Side-chain changes in a minibinder against a Xanthomonas sensor protein

Target, from a Xanthomonas two-component system sensor protein: MQRLLGHISPHFTFNTLNNIRALILIDPELAREQITRFAATLRYQFTGGEEALVSVEEEMAVVRDYLGLVGMQLGKRLRYAEQVDAAALLRRVPRFCVQLLVENAIKHGLGLSSSVGDLQVGIAVQDDALHLHVRNSGRLQAGGSGGTGLANLRQRLQLSFGSRAGLELTEEGAWVVAHVWIGEGA

Starting binder, 67 residues: MQEIIDYLNSDEFARMFNEGRIGAYKVILEDGKVTMEPVFPKKPVKLPLTLEQFKAKIIDAAFRFAR

Predicted structure:
């Protein structure tokens, strides 16, 4: 049963609910908005998730809802930026592709620290290939292969796109960089 | 949020879009504040989107962070 929510941890779920409960007394309108975001995040997990591939714009909509919830929890500790090529919006990615990268970045880079953390999402098309970059400030931790979630993503990329696609997790200076590419091969 | 909408509806934005000078958008969330910046490619781009479709997608992206 817990495996059905493998992208959203129990800790995130409980923290989200507790934060919303506290908002009811302080800012009820924001509490209602955060419930809506949370419901959309859960709905993506349960009802719309049978397709192997989704558009970039569909994936990003849910990622943004997730980041809205995380932003409430982290407050000023999160600095986020995204840059999305318009040409990329209709391109197809594995379901949860970007969300898994973002969750990994927050879990291992931002969520365990009290300092301000940076998170960047870049989605671009270069030479007909789709490139996704998710970057966080920090260092790769011991066992920093990204766990089961990234292993599953690598497998899904291989199944859907073969050798045209891949995932690489590296360190570049003070940044951890997750790079997914999906080529449009002949 | 209204500031983003007003910029997207400006004649300047429309002209830059029609000239292919805007190929992406950057959305920034910091201190609970959402800002948006166009990204200018080195070469003009042709997008598979109309001006109104592009504006709608930027507004949706920014709105999800603001509300």
């Amino acid at each position: 049963m817990q495996r059905l929510l493998g992208h959203i941890s129990p800790h995130f779920t409980f923290n989200t609910l507790n934060n919303i409960r506290a908002l009811i007394l302080i800012d009820p309108e924001l509490a209602r908005e955060q419930i809506t975001r949370f419901a959309a995040t859960l709905r993506y997990q349960f009802t719309g998730g049978e397709e192997a591939l989704v558009s970039v714009e569909e994936e990003m909509a849910v990622v943004r809802d997730y980041l809205g919830l995380v932003g409430m929890q982290l407050g000023k500790r999160l600095r986020y930026a995204e840059q999305v090529d318009a040409a990329a919006l209709l391109r197809r990615v594995p379901r949860f592709c970007v969300q898994l990268l973002v969750e990994n970045a927050i879990k291992h880079g931002l969520g365990l620290s009290s300092s301000v953390g940076d998170l960047q999402v870049g989605i671009a098309v270069q030479d007909d290939a789709l490139h996704l970059h998710v970057r966080n400030s920090g260092r790769l931790q011991a066992g920093g292969s990204g766990g089961t979630g990234l292993a599953n993503l690598r497998q899904r990329l291989q199944l859907s796109f073969g050798s045209r696609a891949g995932l690489e997790l590296t360190e570049e200076g003070a940044w951890v960089v997750a790079h997914v590419w999906i080529g449009e091969g002949a | 949020m209204q500031e983003i909408i007003d910029y997207l509806n400006s004649d300047e934005f429309a002209r830059m879009f029609n000239e292919g000078r805007i190929g992406a958008y950057k959305v920034i969330l910091e201190d609970g504040k959402v800002t948006m910046e166009p990204v200018f490619p080195k070469k003009p781009v042709k997008l598979p989107l109309t001006l109104e479709q592009f504006k709608a997608k930027i507004i949706d992206a920014a709105f999800r962070f603001a509300r």

The site is a target strand and its neighboring helices. The binder's first strand pairs with it, with G23, Y25, V27 and L29 making backbone hydrogen bonds to target A86, V84, E82 and Y80, respectively. The binder's third helix lies against target E57, A61, R64, D65 and L67.

All structures and outcomes here are computed, and none has been confirmed by experiment. Each round alters the template, meaning the best design so far.

Round 1 makes D31E + A61W, and the predicted effect on affinity is detrimental. In the template, loop residue D31 grazes target K76, and A61 in the third helix rests against target R64. The variant cannot be placed reliably on the target, so its contacts are unknown. Tryptophan may crowd the helix contact, but either change could be responsible.

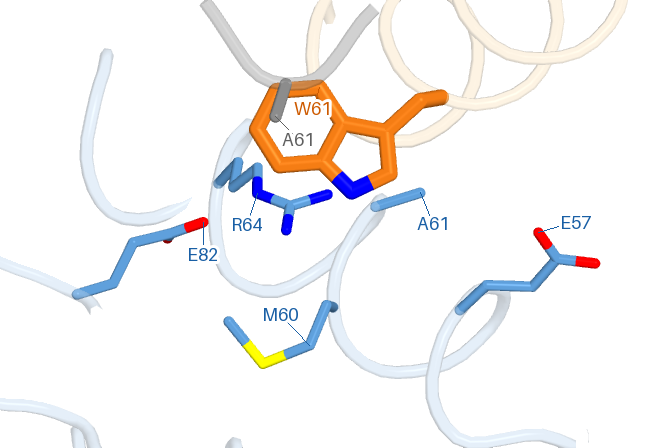
A61W, overlaid on the earlier pose near target E57, A61 and R64, with the old side chain gray, the new one orange and target residues blue. In every panel, a dashed line is a polar contact in that particular model; only those that persist from model to model count as bonds in the text.

For the A24G variant in round 2, predicted affinity improves greatly. Alanine in the first strand presses on target D85, whereas glycine only brushes V84, D85 and A86. Binder L29 also loses its packing against target Y80. Lighter contact does not itself explain the gain, though removing the methyl group may let the paired strands settle more comfortably. This variant becomes the template.

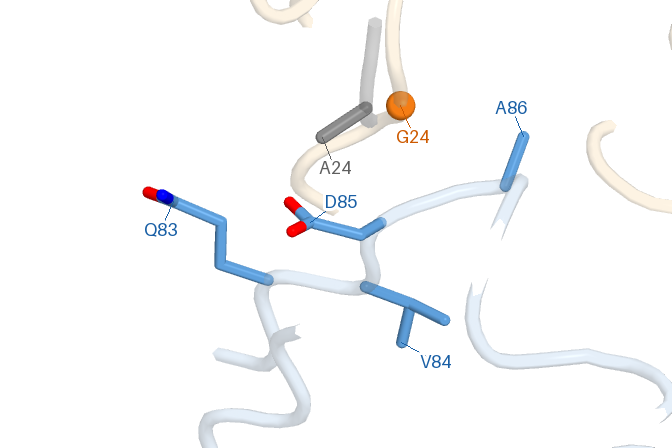
A24G beside target Q83, V84, D85 and A86.

When G23Y enters the template in round 3, modelled binding is much weakened. This strand position keeps its backbone hydrogen bond to target A86, and the ring adds packing against D85. Extra contact need not help: the bulky ring may strain this end of the pairing.

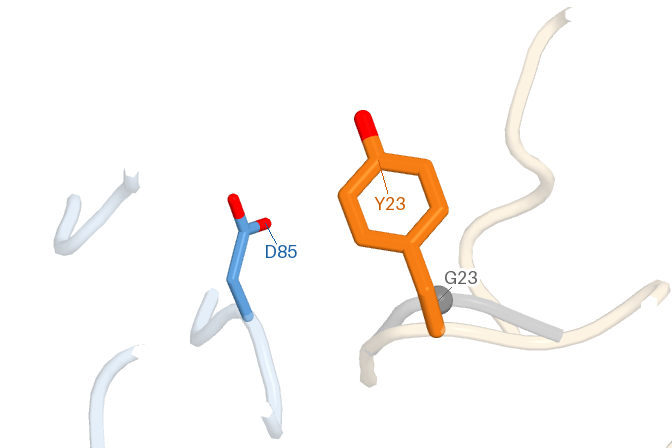
G23Y next to target D85.

Round 4 flags L49F for a large predicted affinity gain. Leucine in this binder loop hardly reaches target A86 and L89, while phenylalanine lies against both and against L90. The broad ring plausibly covers this nonpolar patch better, although binder K57 loses contact with target L89. The change is carried forward.

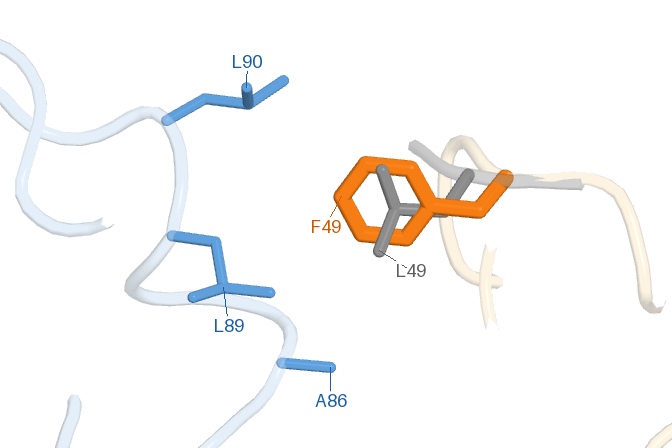
L49F with target A86, L89 and L90.

In round 5, L29Y is predicted to perform on par with the template. The strand keeps its backbone bond to target Y80 but loses side-chain packing there and on E82. Elsewhere, binder R67 gains a salt bridge to target E33, perhaps offsetting those losses. The template stays.

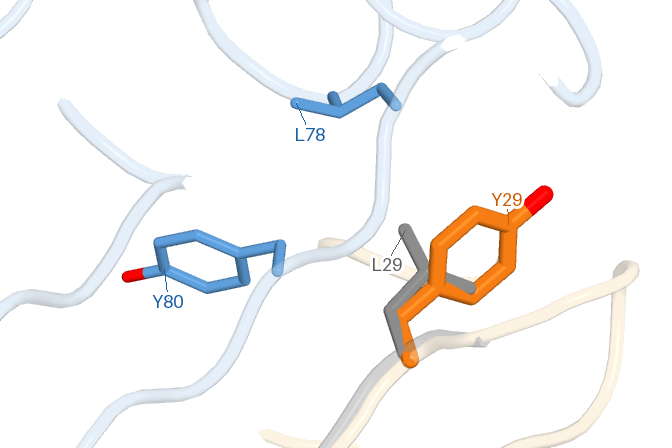
L29Y near target L78 and Y80.

The expected effect of P48Y in round 6 is weaker binding. The loop proline skims target L90, and tyrosine finds no lasting contact. Proline restricts the backbone, so it may help hold neighboring binder F49 in place.

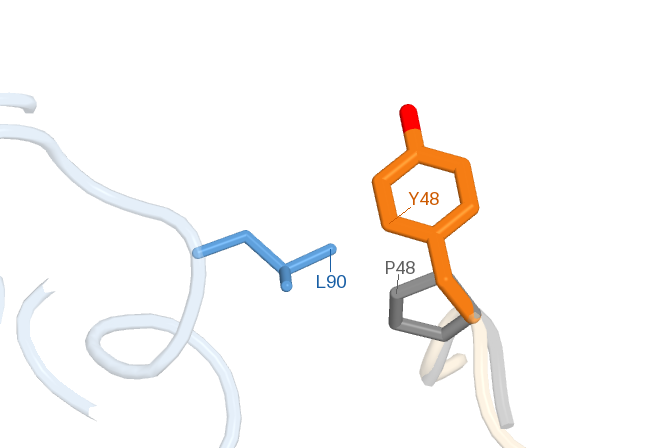
P48Y near target L90.

Round 7 makes F49I, with a detrimental effect on computed affinity. Isoleucine retains target L90 but gives up A86 and L89, suggesting that this shorter, branched side chain cannot span the patch. Other contacts shift too, including a new hydrogen bond from binder Y25 to target E82, without rescuing the variant.

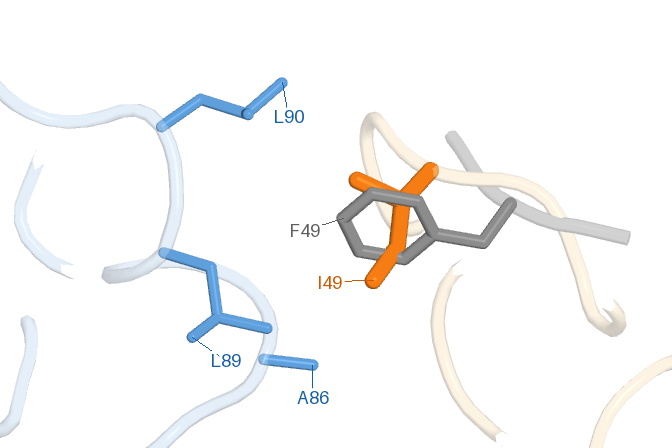
F49I with target A86, L89 and L90.

For V39Y + A61E in round 8, predicted affinity declines sharply. In the second strand, tyrosine keeps valine's contact with target Q83 and adds packing and a hydrogen bond to D85. The new glutamate adds a salt bridge to target R64. However, binder R64 stops packing against target R64, and binder F65 loses target L67. Disturbed helix packing may outweigh the new polar bonds, but neither change is tested alone.

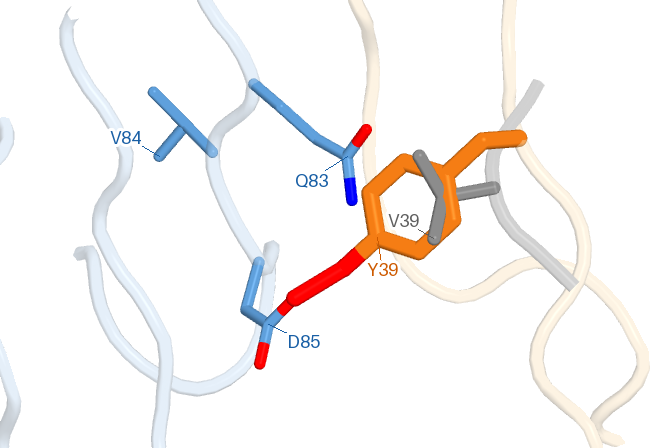
V39Y beside target Q83, V84 and D85.

When L29F is introduced in round 9, modelled binding is essentially unchanged. Like leucine, phenylalanine bonds to the backbone of target Y80 and packs against that residue. The ring appears to offer nothing extra, and leucine stays.

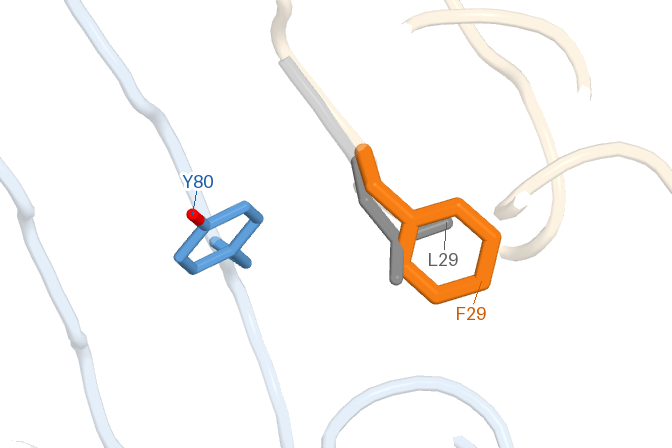
L29F against target Y80.

Round 10 flags V27W for a large predicted affinity loss. Both residues pair with and touch target E82. With tryptophan, however, binder Y25 loses its hydrogen bond to target R64, along with its backbone bond and packing at V84. The large indole probably displaces its strand neighbor, a cost that new contacts with target A87 and E82 do not repay.

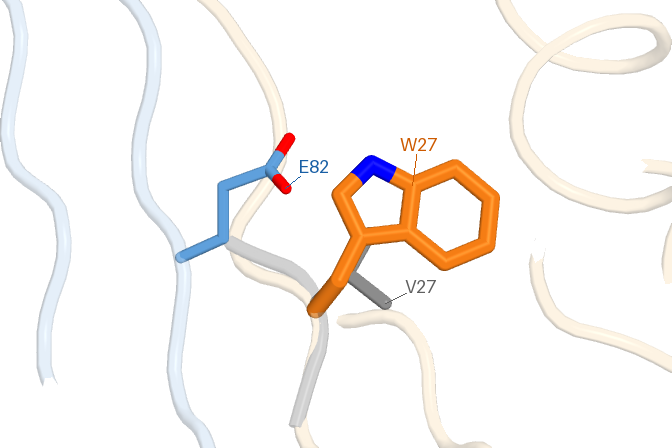
V27W against target E82.

In round 11, V27L + F65L is predicted to perform better than the template. Binder L27 preserves the strand contacts with target E82, and L65 in the third helix still meets target R64, L67 and Y80. Binder R64 gains packing against target D65, while binder K26 loses target Q83. A slightly larger strand residue and a smaller helix residue may fit together better, though their contributions cannot be separated. Both join the template.

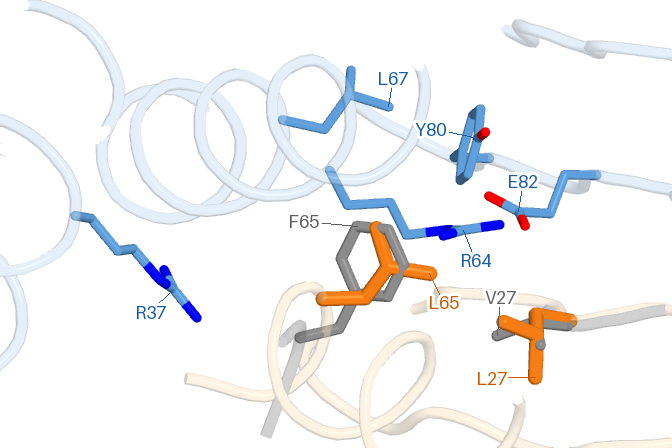
V27L + F65L among target R37, R64, L67, Y80 and E82.

With G23S in round 12, binding is expected to get neither stronger nor weaker. The backbone bond to target A86 persists. Alongside the tyrosine result, this suggests room for a small side chain only. Glycine is retained.

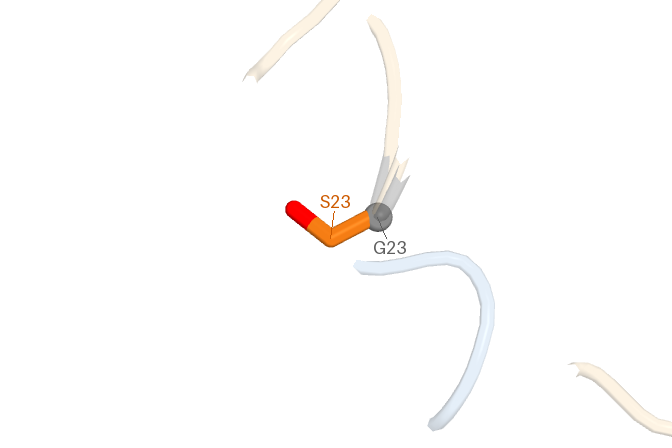
G23S, with no target residue close enough to draw.

Round 13 makes I5L + K57V, and no effect on affinity is expected. Position 5, in the first helix, has no stable target contact with either residue. In the third helix, valine trades lysine's packing and salt bridge with target E57 for nonpolar contact with L89, possibly an even exchange. Neither change is kept.

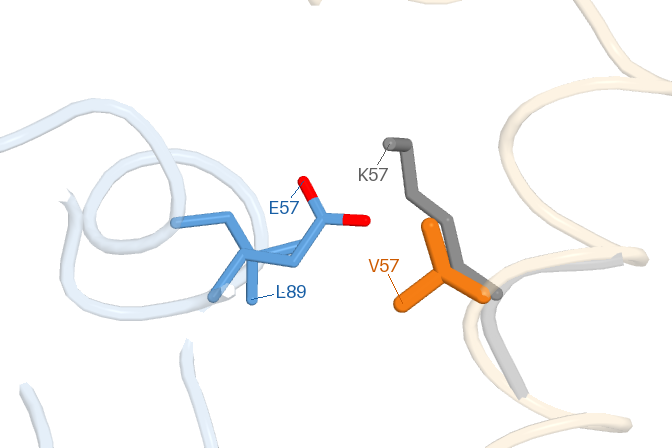
K57V near target E57 and L89.

For the F54R variant in round 14, computed affinity falls steeply. Both side chains reach target A86 from the third helix, so the contacts alone do not explain it. A likely cause is the cost of placing a charge in nonpolar surroundings.

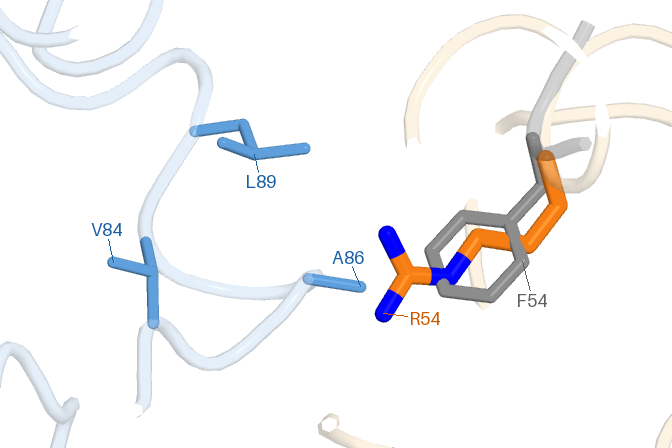
F54R near target V84, A86 and L89.

When L29V + F49L enters the template in round 15, predicted binding stays about the same. Valine preserves the strand contacts with target Y80, while leucine lets go of the A86, L89 and L90 patch. Given round 4, that loss ought to matter. New contacts may compensate, as binder K26 meets target Q83 and the backbone of binder F63 bonds to target R37. The template is unchanged.

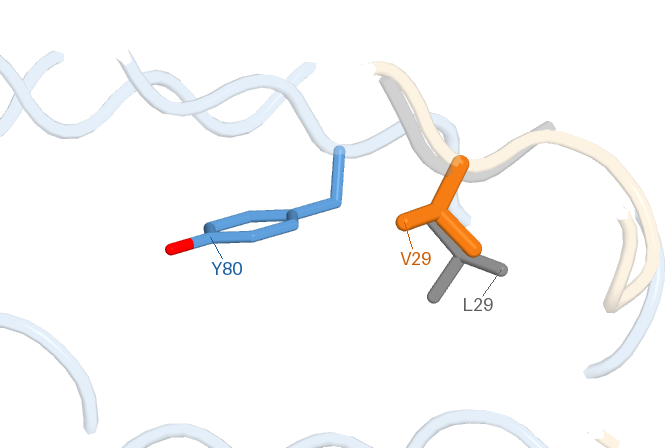
L29V against target Y80.

Round 16 flags G24L + L29R for a large loss in modelled affinity. Leucine presses on target Q83, V84 and D85, where glycine made only glancing contact. Arginine keeps the backbone bond to target Y80 but loses the packing. Binder F49, R64 and L65 also lose packing on target A86, D65 and L67, respectively. Crowding at position 24 would agree with round 2, but the new charge may contribute too.

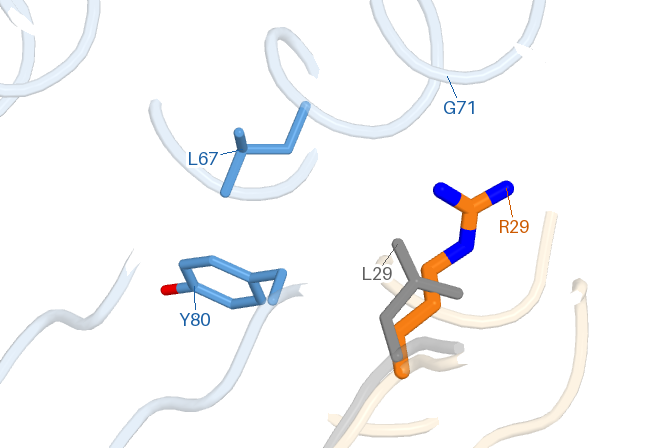
L29R near target L67, G71 and Y80.

In round 17, L47Y is predicted to perform about as well as the template. Either loop residue rests on target A86. Binder P48 gains contact with target L90, and binder F54 with target L89, without evident benefit, so leucine remains.

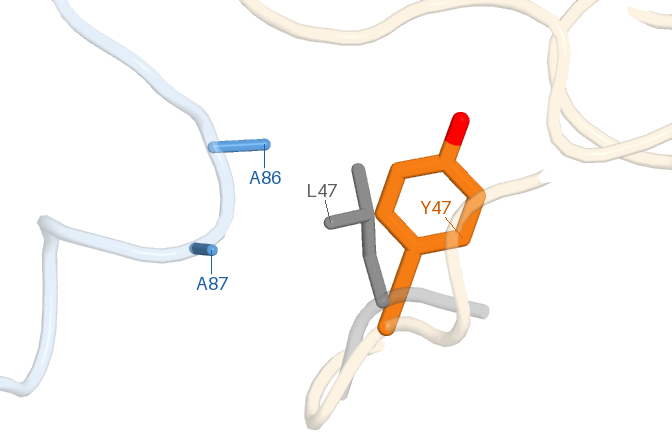
L47Y beside target A86 and A87.

The best design carries A24G + V27L + L49F + F65L. Its interface is modelled with confidence, and it is predicted to bind far better than the start.

Final binder: MQEIIDYLNSDEFARMFNEGRIGGYKLILEDGKVTMEPVFPKKPVKLPFTLEQFKAKIIDAAFRLAR

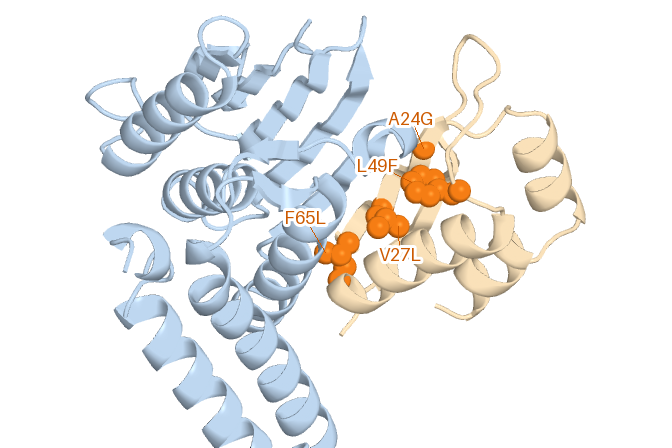
The whole final complex, with the target pale blue, the binder pale orange and side chains that differ from the start as orange spheres.

The predictions favor a binder whose first strand pairs undisturbed with target Y80 through A86. On the binder, that means glycine or serine at 23, glycine at 24, and Y25 left free to reach target R64 and V84. Leucines at 27 and 65 are favored as a pair, while position 29 accepts several nonpolar or aromatic residues.

At the target's A86, L89 and L90 patch, the predictions favor phenylalanine at binder 49 and 54, with proline kept at 48, although leucine at 49 is tolerated alongside L29V. The best design also keeps salt bridges from binder R64 to target D65 and from binder K57 to target E57, the latter apparently replaceable. The changes to avoid are large rings at 23 or 27, isoleucine at 49 and arginine at 54. Bulk at 24 or 39, charge at 29, and bulk or charge at 61 are also suspect, though each was tested only in combination.